# Fitting a minibinder to a helical patch on a gamma-glutamylcyclotransferase family protein

How do you cover a greasy patch of protein without upsetting the polar groups around it? That is the problem posed by this gamma-glutamylcyclotransferase family protein from Azospirillum, where tryptophan, leucine and alanine side chains sit between an arginine and a lysine.

The target sequence is: MDAENRLAVYGTLRLGQPNWRRLLGAAHHLGTHGLDGFRLYDGGSFPYAVPSAGSRIVVDLFAIDAAMLKACDWLEGHPDHYRRRRVVVAGQGAWLYCVEEAAGRPPIAHGDWLRHSRAPAGAA

The starting design, a 71-residue minibinder, is: MLSPAERRRVERRIARTIYGSMLEMMLGLAKMEVFFKEEGDRERLEKVRRKMRALTRIKKEFLRQFGDLVF

The predicted pose of the binder on its target:
């Protein structure tokens, strides 16, 4: 249907992650960028992005087709869990899955799930 | 023989493989949906959509029973 969709992802769909390989492996990667206006929170096995003025998260941007968008919606539980909203990333309109509240989860101040989830092994 | 920690890692890997297969199946069904919609094949389109709903029910039940191994 709509072959012109872009998706900004910040967690398990980031480039190189298992869900990326499963759902977005054929998608064209449009780079890694910062996105203002969101804060990242630690959900354990996956993060949450919450609207937050003055905050910034790290996203991978992908060009996707309608089937990829449908499968990502299914993964993210849209609209019953995460909700898609329009954002601007590197001057390009894109979808982003987010939630309205952190629900008491710890923040990830630097906004980068891959950095957070790979926490240094050298902390003895 | 597997240690308790190794056994837990194996169990999580198996559960995550099953969950991942459901994601791949949904992508395949979504591709079929696009194809039959573009062809105007309403009968097959509805069959695909019924399978998507069935897979959604399977996913929900699987996560209810084994979500602690997946996430």
């Amino acid at each position: 249907m709509d072959a012109e969709n872009r998706l900004a992802v910040y967690g398990t769909l980031r480039l190189g992650q298992p869900n990326w390989r499963r759902l977005l492996g054929a998608a064209h990667h449009l780079g890694t960028h910062g996105l203002d206006g969101f804060r990242l929170y630690d959900g354990g096995s996956f993060p949450y992005a919450v609207p937050s003025a003055g905050s910034r998260i790290v996203v991978d941007l992908f060009a996707i087709d309608a089937a990829m968008l449908k499968a990502c919606d299914w993964l993210e539980g849209h609209p019953d869990h995460y909700r898609r909203r329009r954002v601007v990333v590197a001057g390009q309109g894109a979808w982003l899955y987010c939630v309205e509240e952190a629900a008491g989860r710890p923040p990830i101040a630097h906004g980068d799930w891959l950095r957070h989830s790979r926490a240094p092994a050298g902390a003895a | 023989m597997l240690s308790p920690a190794e056994r837990r890692r194996v169990e999580r890997r198996i559960a995550r493989t099953i969950y991942g297969s459901m994601l791949e199946m949904m992508l395949g069904l979504a591709k079929m949906e696009v194809f039959f919609k573009e062809e105007g094949d309403r009968e097959r389109l509805e069959k695909v959509r019924r399978k998507m709903r069935a897979l959604t029910r399977i996913k929900k039940e699987f996560l209810r029973q084994f979500g602690d191994l997946v996430f």

The binder's first helix lies across the target's Leu23, Ala67, Ala71, Trp74 and Leu75, while its second helix also meets Trp74. Every structure here, and every verdict on whether binding rises, falls or holds, comes from computation rather than measurement. Each mutant is built on, and compared with, the best design so far, called the working design.

## The second helix and the periphery

What happens when T56P and F71G are made together? The mutant is predicted to bind far worse. In the binder's second helix, Thr56 hydrogen-bonds to the target's Trp74, whereas proline only rests against it and may also distort the helix. At the binder's tail, Phe71 packs against the target's Phe46, but glycine merely grazes Ser45. Either loss could be responsible.

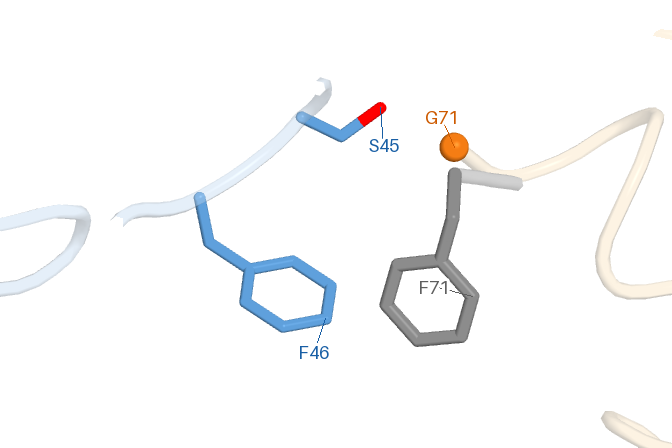
F71G near the target's Ser45 and Phe46, with the old side chain in gray, the new one in orange and target residues in blue. Only one of the repeated predictions is pictured each time, with dashes for its possible hydrogen bonds; the text counts only contacts that most of the models share.

How about K37L, late in the first helix? This substitution is predicted to be harmless, though no improvement, and is not kept. Neither lysine nor leucine makes lasting contact with the target, which probably explains the indifference.

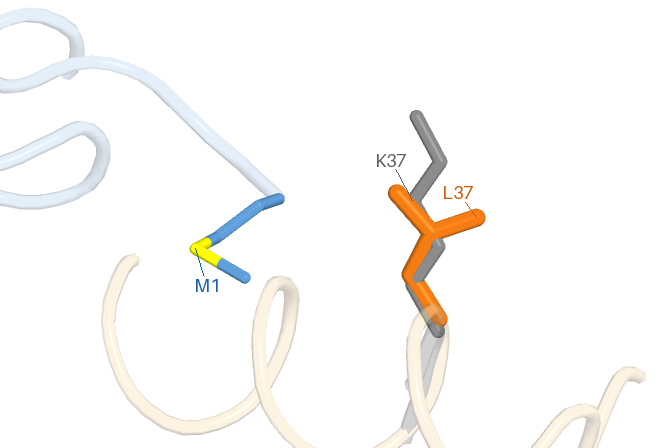
K37L, shown with the target's Met1.

## The first helix opposite the target's Arg22

What does G20M do? It is predicted to be very harmful. The binder's Gly20 only brushes the target's Arg22. Methionine reaches Asn19 and Trp20, and the binder's Tyr19 and Leu23 also pick up the target's Trp20. Extra contact need not mean a better fit: the long side chain may force the helix to sit differently.

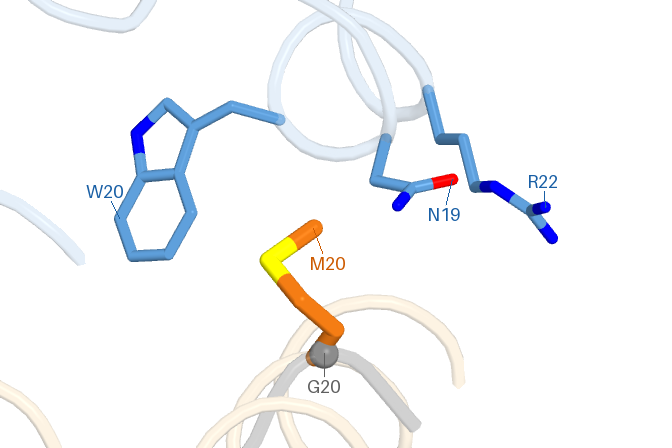
G20M with the target's Asn19, Trp20 and Arg22.

And G20A, at the same position? Predicted binding is worse. Alanine leans on the target's Arg22 and normally suits a helix better than glycine, so the contacts offer no obvious fault. One inference is that the helix passes too close to the target for even a methyl group.

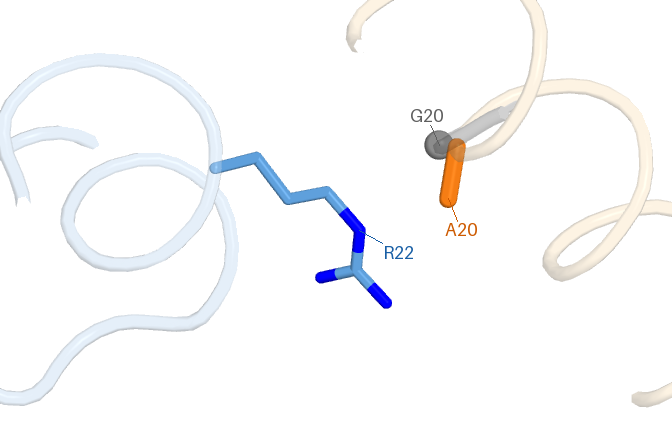
G20A beside the target's Arg22.

How does the pairing of P4E and G20D fare? It is predicted to bind worse. Binder position 4 stays clear of the target with either residue. Asp20 forms a salt bridge with the target's Arg22, and the binder's Arg16 gains a hydrogen bond to Asn19. These attractive contacts may not repay the cost of crowding position 20, although P4E could also contribute.

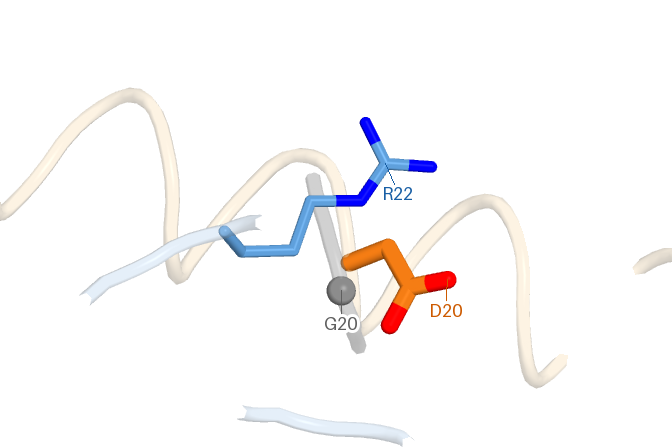
G20D beside the target's Arg22.

What comes of E24R with M26L? Together they are predicted to be harmful. The binder's Glu24 lies against the target's Arg22, so arginine there brings positive charges together. Leu26 keeps methionine's contact with the target's Trp74 and adds Ala71, while the binder's Tyr19 slips off Leu75. Repulsion is a plausible cause, but neither substitution is tested alone.

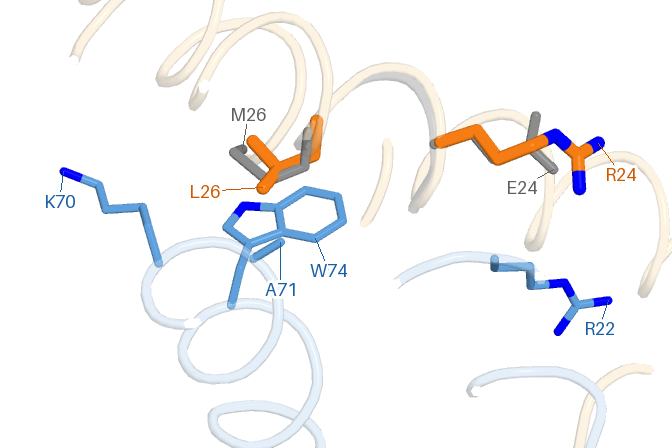
M26L and E24R with the target's Arg22, Lys70, Ala71 and Trp74.

## Around the target's Trp74

What is the effect of K59R in the second helix? The mutant is predicted to bind better, and it becomes the working design. Like lysine, Arg59 lies against the target's Trp74 and hydrogen-bonds to its backbone. Elsewhere, the binder's Met26 gains contact with Ala71. Since position 59 keeps the same partner, the advantage may be geometric: arginine's flat guanidinium group suits aromatic rings and offers more ways to donate a hydrogen bond.

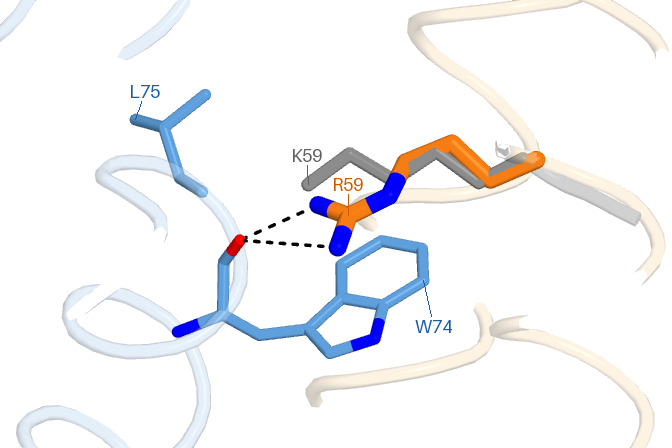
K59R with the target's Trp74 and Leu75.

Where do R16P and L23A take the design? The pair is predicted to be helpful, and both join Arg59 in the working design. Binder position 16 hardly touches the target before or after. At binder position 23, alanine keeps leucine's contacts with Trp74 and Leu75 and also meets the target's own Leu23.

The wider interface shifts too. The binder's Tyr19 now hydrogen-bonds to the backbone of the target's Trp74 and Leu75, and Phe71 leaves Phe46 and forms a backbone hydrogen bond with Tyr48. The binder's Met26 and Lys31 lose their packing against Ala71 and Ala67, respectively. A smaller residue at 23 may let the helix settle closer, but the credit cannot be divided between the substitutions.

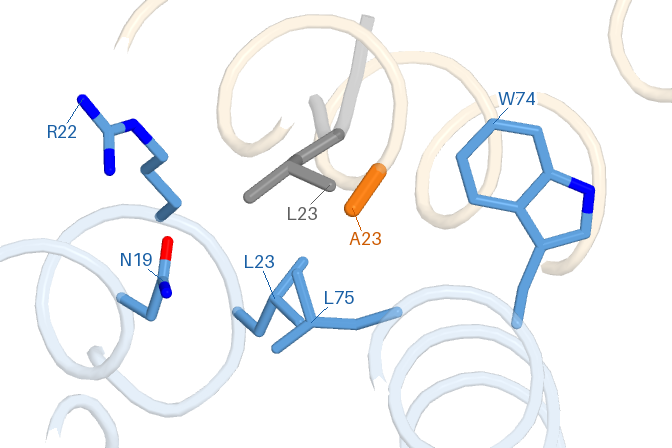
L23A among the target's Asn19, Arg22, Leu23, Trp74 and Leu75.

What if G20Q is combined with L27Y? The computed result is worse binding. Gln20 presses on the target's Asn19 and Arg22, which glycine only skims. Tyr27 covers the same Leu23, Ala67, Met68 and Ala71 as leucine, but the binder's Ala23 loses the target's Leu23. Added bulk at either position may prop the first helix away from the surface.

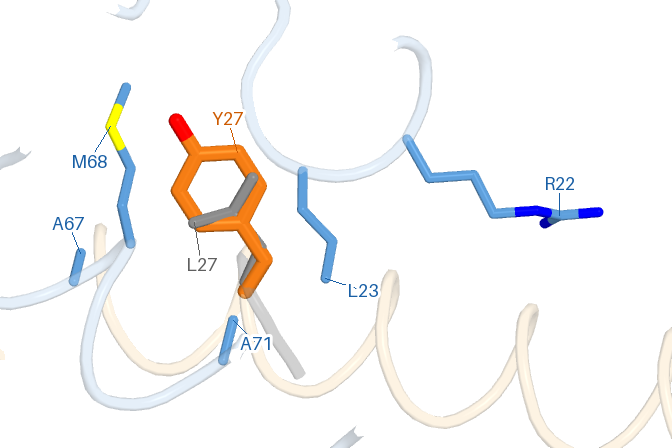
L27Y with the target's Arg22, Leu23, Ala67, Met68 and Ala71.

How do L55M and L63F perform in the second helix? They are predicted to be harmful as a pair. Met55 lies on the target's Trp74 as leucine does, and Phe63 turns a glancing contact with His81 into a fuller one. The binder's Tyr19 gains packing on Trp74, but Phe71 loses its hydrogen bond to Tyr48. The new ring may displace the tail, which also uses His81.

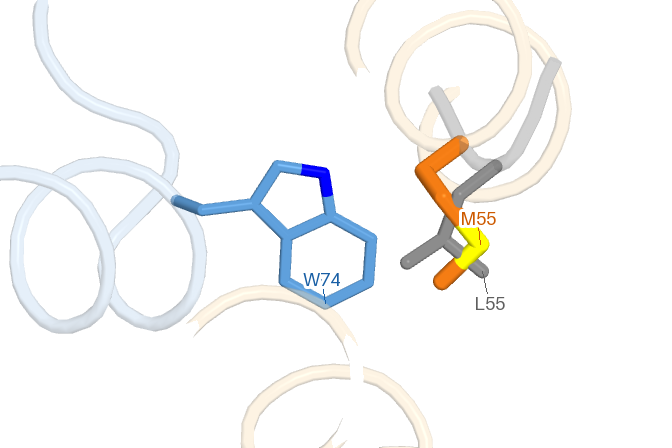
L55M against the target's Trp74.

## The rim and center of the helical face

Does K31R change anything? Predicted binding stays about the same, so the working design keeps lysine. The binder's Lys31 just skims the target's Ala67, and arginine skims Ala26, Ala67 and Met68. At this rim position, the charge is preserved and neither side chain finds a firm partner.

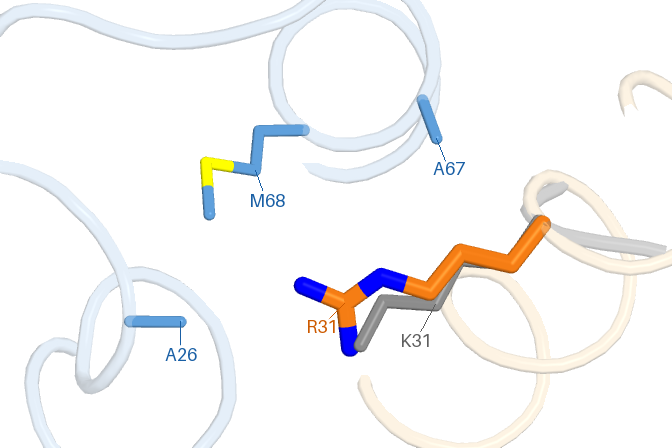
K31R near the target's Ala26, Ala67 and Met68.

What follows from the charge reversal R59E? The mutant is predicted to bind much worse. Glutamate still touches the target's Trp74, but its carboxylate cannot donate a hydrogen bond to the backbone. The binder's Thr56 also loses its bond to Trp74, and Tyr19 its bond to Leu75. Taken with lysine and arginine, this suggests that position 59 needs a positive donor, which suits the carbonyls exposed at the end of a target helix.

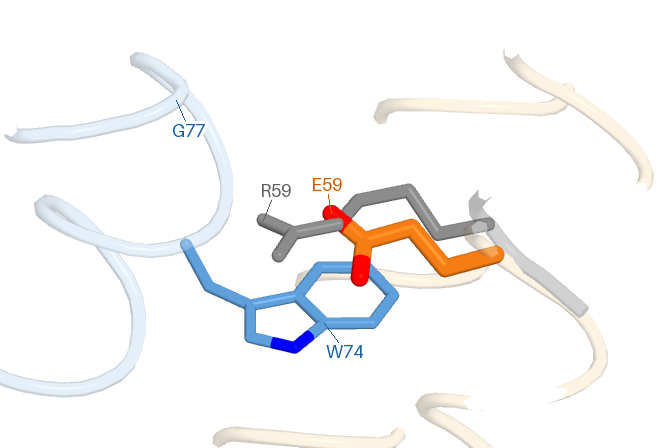
R59E with the target's Trp74 and Gly77.

What about A23Y together with M26I? The combination is predicted to be severely harmful. In the working design, the binder's Ala23 nestles among the target's Leu23, Trp74 and Leu75, and Met26 rests on Trp74. The mutant cannot be placed reliably on the target, so its contacts are unknown. Tyrosine may be too large for that space, though isoleucine could share the blame.

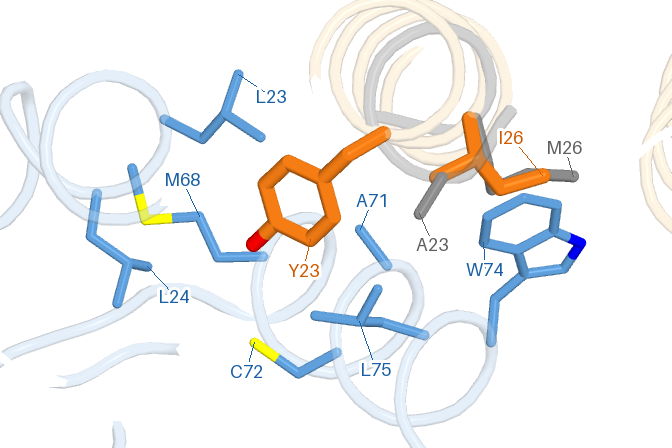
A23Y and M26I with target residues including Leu23, Ala71, Trp74 and Leu75.

How does the design respond to P16Y? Predicted binding falls steeply. The binder's Pro16 barely reaches the target's Arg22, whereas tyrosine hydrogen-bonds to Thr12 and Asn19 and packs against Thr12 and Phe46. Meanwhile the binder's Phe71 returns to Phe46, giving up Gly77 and its hydrogen bond to Tyr48. The new contacts seem to come at the expense of the tail's position.

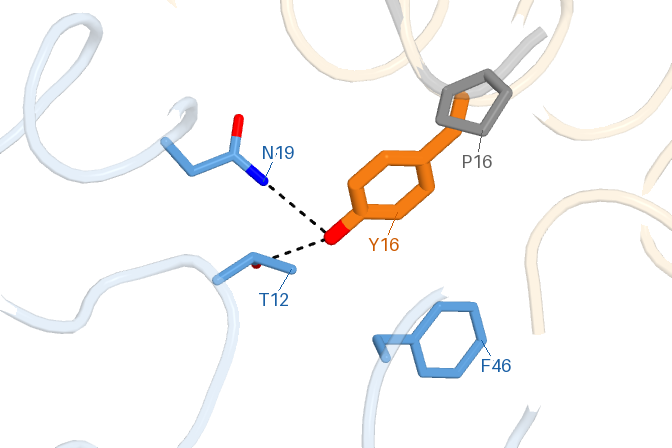
P16Y with the target's Thr12, Asn19 and Phe46.

What do G20S and L55D do together? This mutant is predicted to bind far worse. Ser20 hydrogen-bonds to the target's Asn19 and leans on Arg22, which gains polar links to the binder's Ser21 and Glu24. Asp55 still touches Trp74, but puts a negative charge where leucine offers a nonpolar surface. The binder's Met22 and Ala23 lose that ring, and Thr56 loses its hydrogen bond to it. Uncovering Trp74 probably outweighs the polar gains, whichever substitution causes it.

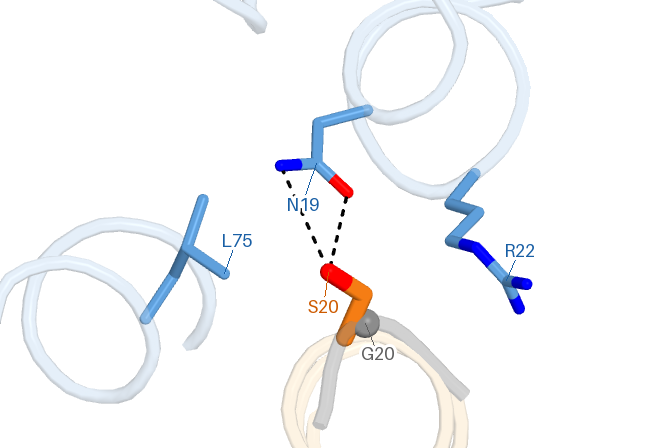
G20S with the target's Asn19, Arg22 and Leu75.

What is the result of A23G with L27I? A large loss of binding is predicted. The binder's Gly23 only grazes the target residues that alanine packs against, and Ile27 keeps Leu23, Met68 and Ala71 but misses Ala67. The binder's Ala30 also loses Lys70, and Phe71 trades its Tyr48 bond for Phe46. Packing probably loosens, and both substitutions are less favorable to a helix, so either may matter.

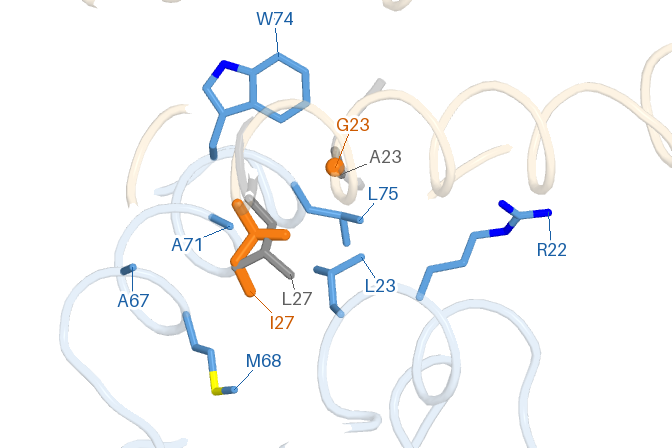
L27I and A23G with target residues including Leu23, Ala67, Ala71, Trp74 and Leu75.

## The whole interface

The best design overall carries R16P, L23A and K59R, and is predicted to bind far better than the start, with a confidently modelled interface.

Its sequence is: MLSPAERRRVERRIAPTIYGSMAEMMLGLAKMEVFFKEEGDRERLEKVRRKMRALTRIRKEFLRQFGDLVF

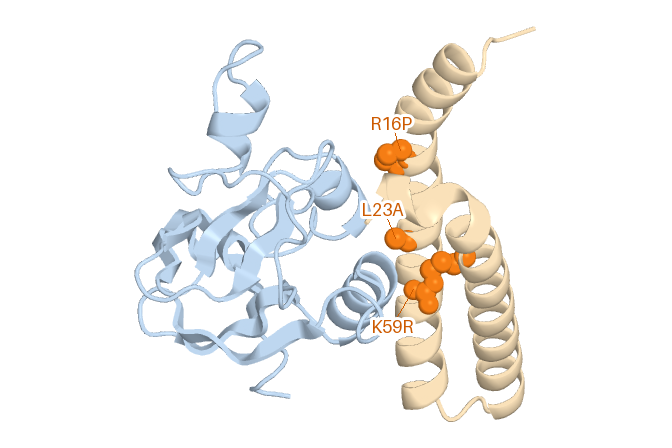
The final complex, with the target in pale blue, the binder in pale orange and side chains that differ from the start as orange spheres.

The predictions favor a binder that surrounds the target's Trp74. The binder's Met22, Ala23, Met26 and Leu55 supply nonpolar cover, while Tyr19, Thr56 and Arg59 supply hydrogen bonds. At position 59, arginine is preferred to lysine, and glutamate is strongly disfavored.

Along the first helix, the favored pattern is glycine at 20, alanine at 23 alongside proline at 16, and leucine at 27 over the target's Leu23, Ala67, Met68 and Ala71. The evidence for 23 and 27 comes only from paired substitutions. Acidic Glu24 and Glu33 face the target's Arg22 and Lys70, and the binder's Phe71 bonds to Tyr48 through its backbone while its ring settles among Glu76, Gly77, His81 and Tyr82. Positions 31 and 37 tolerate the substitutions tried.

The models argue against any side chain tried at 20, tyrosine at 16, a positive charge facing Arg22 and a negative one against Trp74. Above all, they favor preserving the fit around that tryptophan and the tail over collecting extra contacts at the edges.